# Mutating a nanobody against an archaeal core-binding domain

A valine projects from a loop near the end of the target chain, offering a small hydrophobic surface beside helices rich in charged residues. The target was a core-binding (CB) domain-containing protein from Thaumarchaeota archaeon RBG_16_49_8, and the binder was a 119-residue nanobody. Every structure and outcome here is computed, with no laboratory measurement behind it.

Target sequence: MEKSVSDFESVQKWKEHLAPRVSHMAVENYLWALGVFCNWAKKNPDELILEMVKSASSEDFKTSSSSRIMAYQLQDRSTTKRSKALIVKALASFYENNRVTIGD

Starting nanobody: QVQLQESGGGLVQAGGSLRLSCAASGSTFGIFLMGWYRQAPGKLRELVAAIVSGGTTDYADSVKGRFTISRDNAKNTVYLQMNSLKAEDTAVYYCNALTSRRGGFRRYWGQGTQVTVSS

In silico complex, binder last:
Amino acid sequence: MEKSVSDFESVQKWKEHLAPRVSHMAVENYLWALGVFCNWAKKNPDELILEMVKSASSEDFKTSSSSRIMAYQLQDRSTTKRSKALIVKALASFYENNRVTIGD
Amino acid sequence: QVQLQESGGGLVQAGGSLRLSCAASGSTFGIFLMGWYRQAPGKLRELVAAIVSGGTTDYADSVKGRFTISRDNAKNTVYLQMNSLKAEDTAVYYCNALTSRRGGFRRYWGQGTQVTVSS
């Protein structure tokens, strides 16, 4: 990965959401977790979002993000059980903070 | 609230070129992504090309190498350069924008512009 995940606007928005709600260390752990997932998926954070928003339907976003997290849970063999649980939690938080609704 | 205005559609011969434009107006702060979808009769609306504020682009496989998306951030305008057009590119092309908001993105659509490729 050529850039840190922190360099992406979607991640900065997510950090801003997390900062008043969790400790600084928890934010850093979430950023680390996203980085591990991005490396596993071979995608940067913007590409992860693009993957989820390709369908015109917001219902498909929820289905697609859940399926991606499930694939990681079932297929990754490179992280500990404890670390995988943190990574799954961070991903769910990241995708929820980047969900799509229909505007006027 | 964001309004999207498409232009540049029309009738073109196969092998020809066309350039679509989409200008965003209104509450355009925080536009994360702009892009183009298309819908042919009897088919689902599909992504053609998208560009995010950080410069990452994505293209449908069927248009790679023929279409180029670009963005003028100062004008909040996205362009789709369509070269080597084929009959199967015939569709209504819709501009799309995702704007940042607390807790996610809000999606906006243009009204669409017809592209017709004759052989």
């Amino acid at each position: 990965m050529e850039k840190s995940v922190s360099d992406f606007e979607s991640v900065q928005k997510w950090k801003e959401h997390l900062a008043p709600r969790v400790s600084h260390m928890a934010v850093e752990n979430y950023l680390w977790a996203l980085g591990v997932f991005c490396n596993w998926a071979k995608k940067n954070p913007d590409e992860l979002i693009l993957e989820m928003v390709k369908s015109a339907s917001s219902e498909d976003f929820k289905t697609s993000s859940s399926s991606r997290i499930m694939a990681y849970q079932l297929q990754d063999r490179s992280t500990t059980k404890r670390s995988k649980a943190l990574i799954v939690k961070a991903l769910a938080s990241f995708y929820e903070n980047n969900r799509v609704t229909i505007g006027d | 609230q964001v309004q999207l205005q498409e232009s540049g559609g029309g009738l073109v011969q196969a092998g020809g070129s066309l350039r679509l434009s989409c200008a965003a107006s209104g509450s355009t702060f925080g536009i994360f992504l702009m892009g183009w979808y298309r819908q042919a009769p009897g088919k689902l609306r599909e992504l053609v090309a998208a560009i995010v504020s950080g410069g990452t682009t994505d293209y449908a496989d069927s248009v790679k190498g023929r279409f180029t998306i670009s963005r003028d951030n100062a004008k909040n305008t996205v362009y789709l350069q369509m070269n080597s057009l084929k009959a199967e590119d015939t569709a209504v092309y819709y501009c799309n924008a995702l704007t940042s908001r607390r807790g996610g993105f809000r999606r906006y659509w243009g009204q669409g512009t017809q592209v017709t490729v004759s052989s």

Numbering runs sequentially along each chain, without an antibody scheme. Initially, the binder's L98, F105 and R107 packed on that valine, target V100, and CDR3 paired its backbone with the surrounding loop. CDR1 and CDR2 covered target D46, I49 and L50, while the framework met target V53, K54 and A56. Each mutant was built on and compared with the current lead, at first the starting design. All mutations are in the binder.

## F105→S

Predicted affinity for F105→S was severely compromised. This CDR3 phenylalanine had packed on target I49, N98 and V100, with its backbone hydrogen-bonded to target R99 and T101. With serine, no reliable complex emerged. Serine has the same backbone groups, so the missing ring was probably responsible.

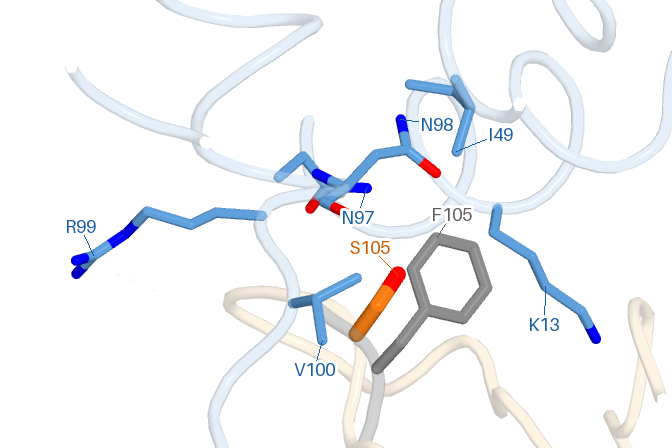
F105→S near target I49, N98 and V100, with the old side chain gray, the new one orange and target residues blue. Throughout, dashed lines are the polar contacts of just the one model drawn; the text counts only contacts that most of the models share.

## D58→N and F105→G

D58→N with F105→G appeared highly detrimental to predicted binding. In CDR2, D58 had formed a salt bridge with target K54. The pair removed that charge along with the ring at 105, and the binder had no dependable placement. Losing the ring could have sufficed, given the serine mutant.

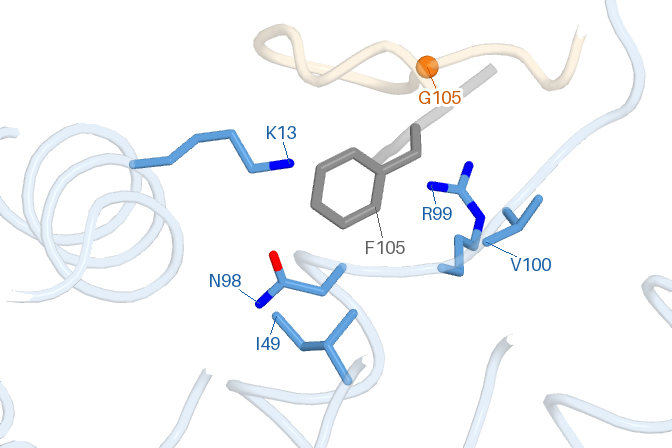
F105→G, laid onto the earlier design's pose, near target I49, N98 and V100.

## F32→Q and S53→R

According to the model, F32→Q with S53→R likely diminished binding greatly. F32 in CDR1 had packed on target D46 and I49, and S53 in CDR2 had hydrogen-bonded to target E9. The mutant's position was too uncertain to interpret. Lost aromatic packing, arginine's bulk or both may have been responsible.

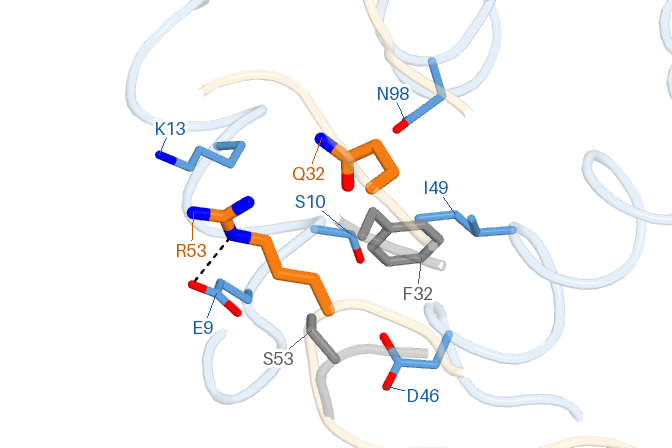
F32→Q and S53→R near target E9, D46 and I49.

## T56→H and F105→D

For the binder carrying T56→H and F105→D, computed association was strongly disfavored relative to the current lead. T56 in CDR2 had only grazed target N44, D46, E47 and L50. Again no convincing arrangement appeared. A carboxylate seems ill suited to the partly hydrophobic site at 105, although the histidine's share was unknown.

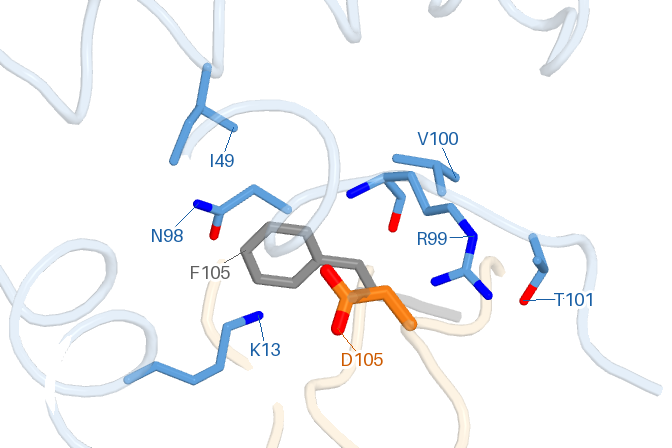
F105→D, laid onto the earlier design's pose, near target I49, N98 and V100.

## F105→Y

With F105→Y present, the binder's hold was predicted to tighten. Tyrosine kept the backbone pairing and the packing on target N98 and V100, exchanged target I49 for K13, and added a hydrogen bond to N98. Binder S100 and R101 gained hydrogen bonds to target K13, while binder G104 lost its bond to target N97.

A ring with a polar tip apparently suited this mixed surface. The mutant became the current lead.

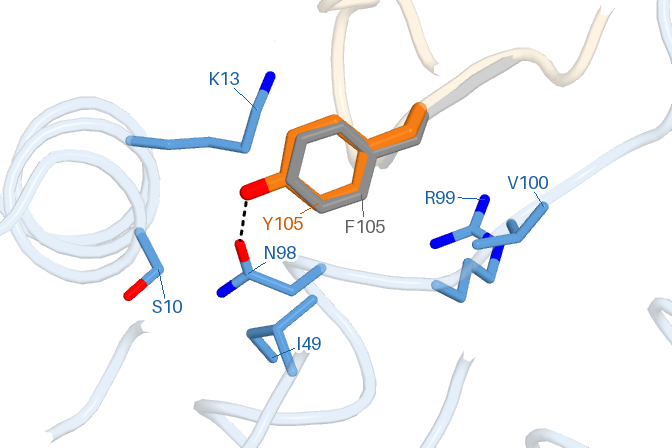
F105→Y near target K13, I49, N98 and V100.

## Y105→G and Y108→Q

The Y105→G and Y108→Q mutant showed a large predicted affinity loss. The binder shifted, and G105 merely brushed target I102, G103 and D104, without the former packing or backbone pairing. Y108 had rested on target G103, whereas glutamine found no stable partner. Either ring's removal could have contributed.

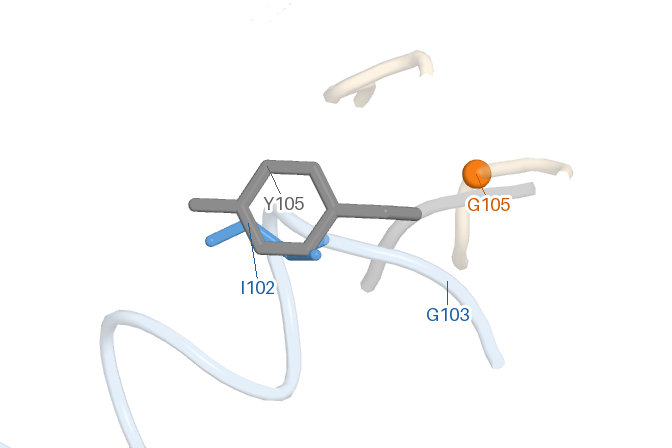
Y105→G, with the old binder laid onto the new pose, near target I102 and G103.

## T56→R

Predicted affinity for T56→R was compromised. Arginine kept threonine's packing on target E47 and added a salt bridge to it. However, binder F32 lost target I49, and binder R101, despite a new hydrogen bond to target T101, came close to the like-charged target R99. Those costs may have outweighed the salt bridge.

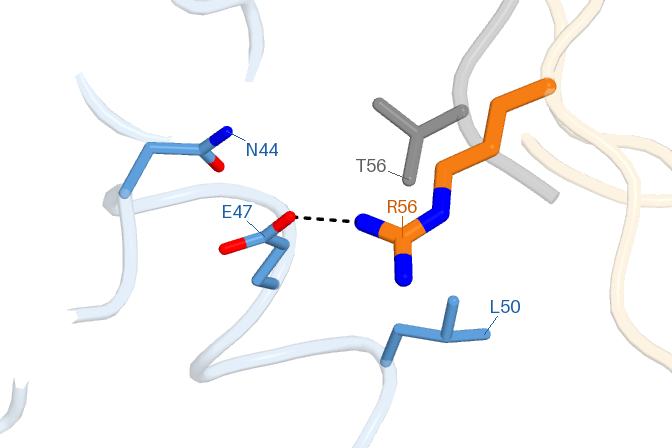
T56→R near target N44, E47 and L50.

## V52→T and G103→I

V52→T with G103→I appeared beneficial to predicted binding. In CDR2, threonine kept valine's packing on target D46 and L50 and added a hydrogen bond to D46, as its similar shape and extra hydroxyl allow. In CDR3, isoleucine traded glycine's backbone bond to target R99 for packing on target H17 and N97.

Binder G104 regained its bond to target N97, and binder S100 switched from target K13 to E9. Neither mutation could be credited alone, and both entered the current lead.

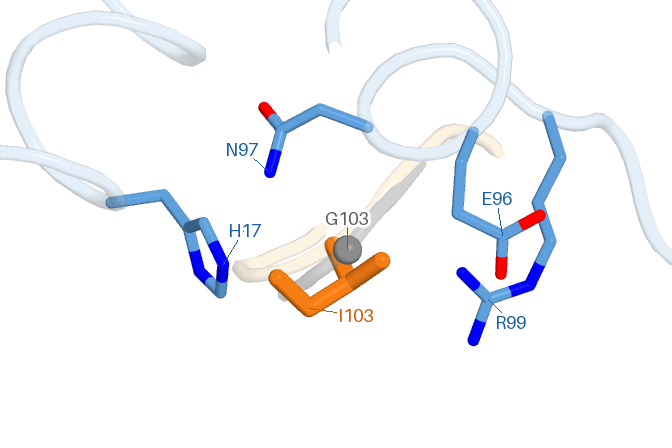
G103→I near target H17, N97 and R99.

## R107→Q

The model indicated that R107→Q likely diminished binding. This CDR3 arginine had hydrogen-bonded to the backbone of target V53, S55 and A56, packed on A56 and V100, and paired its own backbone with target T101 and G103. Glutamine retained only the V100 packing, probably because it is shorter and has fewer hydrogen-bond donors.

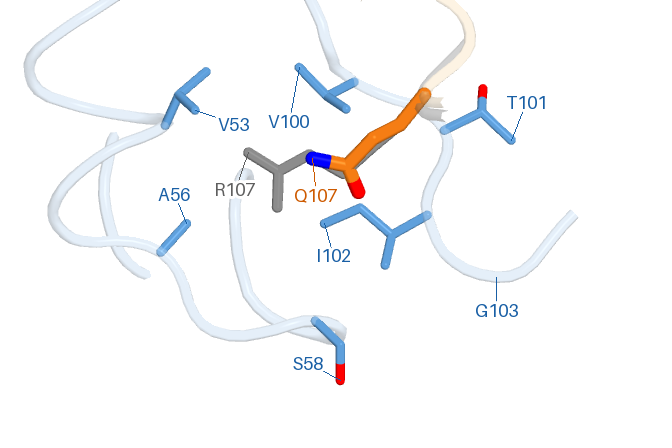
R107→Q near target V53, A56, V100 and T101.

## D58→E and R107→Q

With D58→E and R107→Q, computed association was disfavored relative to the current lead. D58 by then only packed on target L50. The longer glutamate also formed a salt bridge with target K54, as did binder D61. Yet Q107 again kept only target V100, and binder Y37 and R45 lost target A56. The new charge pairs did not rescue the glutamine mutant.

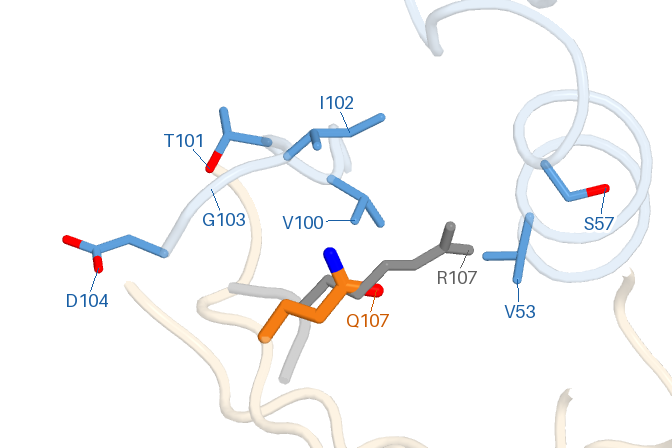
R107→Q near target V53, V100, T101 and G103.

## T57→A and D58→N

With T57→A and D58→N present, the binder's hold was expected to loosen. Locally little changed: position 57 still grazed target L50, and position 58 still packed on it. Farther away, binder S100, R107 and Y108 lost contacts with target E9, V53 and G103, respectively. The contacts did not explain how these CDR2 changes reached CDR3.

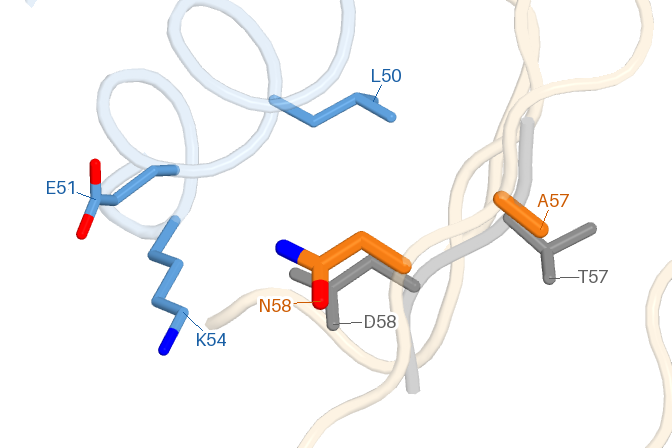
D58→N and T57→A near target L50, E51 and K54.

## F32→L and G104→A

The F32→L and G104→A mutant showed a large predicted affinity loss. F32 had packed on target E9, D46 and I49, but leucine only skimmed E9 and I49. G104 had made backbone hydrogen bonds to target K13 and N97, whereas alanine lay against target R99. Binder R107 also lost its backbone pairing.

Glycine permits backbone angles that other residues resist, so the loop may have needed it, though the smaller side chain at 32 could also have mattered.

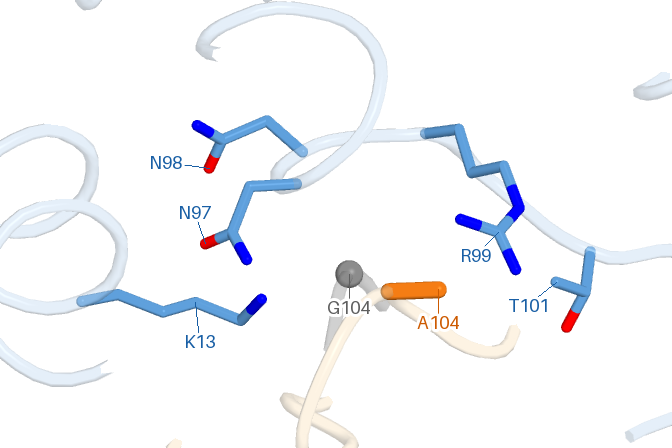
G104→A near target K13, N97 and R99.

## R102→T and R106→Q

Predicted affinity for R102→T with R106→Q was improved. Binder R102 had scarcely met target K13, whereas threonine bonded to it through the backbone. Position 106 exchanged packing on target G103 for a hydrogen bond to target T101. Binder R107 gained a bond to target S58 while losing its V53 bond and A56 packing.

Shedding positive charge near target K13 and R99 may have helped, but neither mutation was tested alone. Both passed into the current lead.

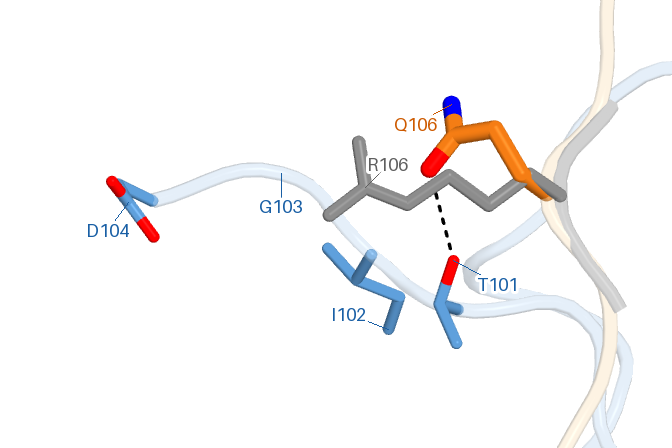
R106→Q near target T101, I102 and G103.

## L98→A and I103→K

L98→A with I103→K appeared highly detrimental to predicted binding. Binder L98 had packed on target V100, which alanine hardly reached. Binder I103 had packed on target H17 and N97, while lysine only brushed target K13 and N97. Both mutations gave up hydrophobic packing, and the new charge near K13 may have added repulsion.

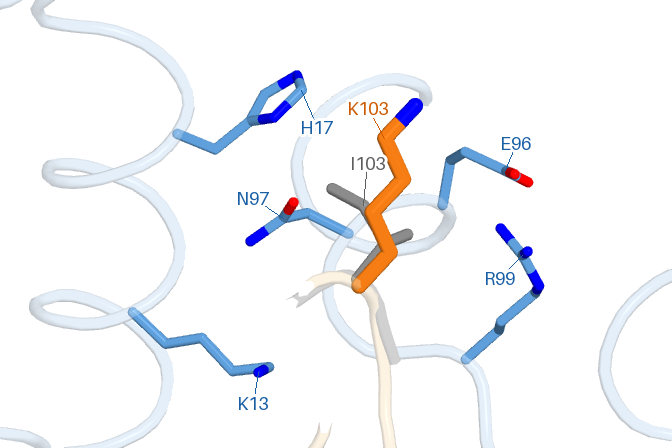
I103→K near target K13, H17 and N97.

## D58→F and Y105→R

By the model's account, D58→F with Y105→R likely diminished binding greatly. D58 had packed on target L50, and Y105 on target K13 and N98. No trustworthy complex remained. Arginine removed the ring and put positive charge where K13 had been a neighbor, a plausible cause, though the bulky phenylalanine could have contributed.

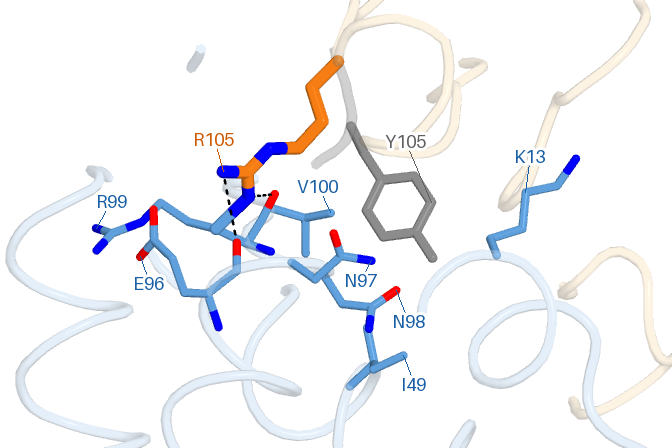
Y105→R near target K13, N98 and R99.

## D58→T and G104→L

For the binder carrying D58→T and G104→L, computed association was strongly disfavored relative to the current lead. Threonine kept the packing on target L50. Leucine, like alanine earlier, lay against target R99 and lacked the backbone bonds to target K13 and N97. Binder Y37 and R45 also lost target A56. The repeated pattern pointed toward the glycine, although neither replacement was isolated.

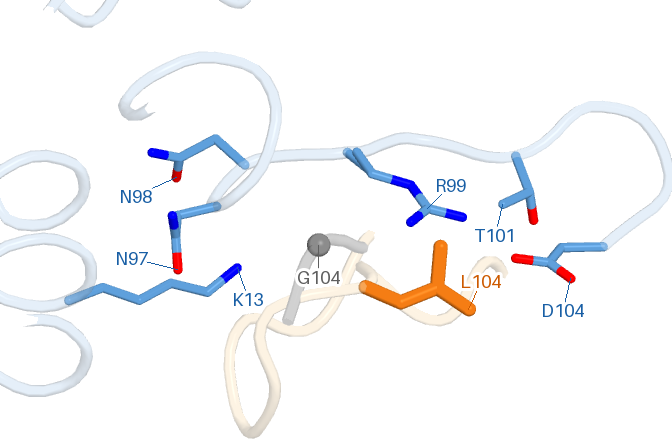
G104→L near target K13, N97 and R99.

## The resulting nanobody

The best design carried V52→T, R102→T, G103→I, F105→Y and R106→Q. Its interface was modelled with confidence, and its predicted binding was far better than that of the starting design.

Final nanobody: QVQLQESGGGLVQAGGSLRLSCAASGSTFGIFLMGWYRQAPGKLRELVAAITSGGTTDYADSVKGRFTISRDNAKNTVYLQMNSLKAEDTAVYYCNALTSRTIGYQRYWGQGTQVTVSS

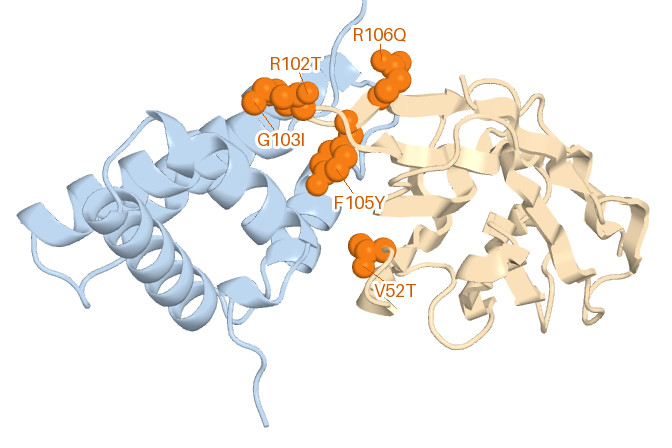
The final complex, with the target pale blue, the binder pale orange and side chains that differ from the start as orange spheres.

## What this target wants from a binder

The predictions favored an aromatic residue at binder position 105, preferably tyrosine, packed on target K13 and N98, with its backbone paired to target R99 and T101. Arginine was preferred to glutamine at binder position 107, near the target's V53 to S58 stretch.

Evidence from paired mutations was less certain. Within CDR3, it favored glycine at 104, leucine at 98 against target V100, isoleucine at 103 against target H17 and N97, and neutral polar residues at 102 and 106. Around target D46, I49 and L50, it supported phenylalanine at binder position 32 and threonine at 52.

The predictions argued against small or charged residues at binder position 105 and, more tentatively, against any side chain at 104 or extra positive charge near target K13 and R99. Mutants that added salt bridges to target E47 or K54 brought no predicted gain, so the packing and backbone pairing of CDR3 appeared to deserve priority.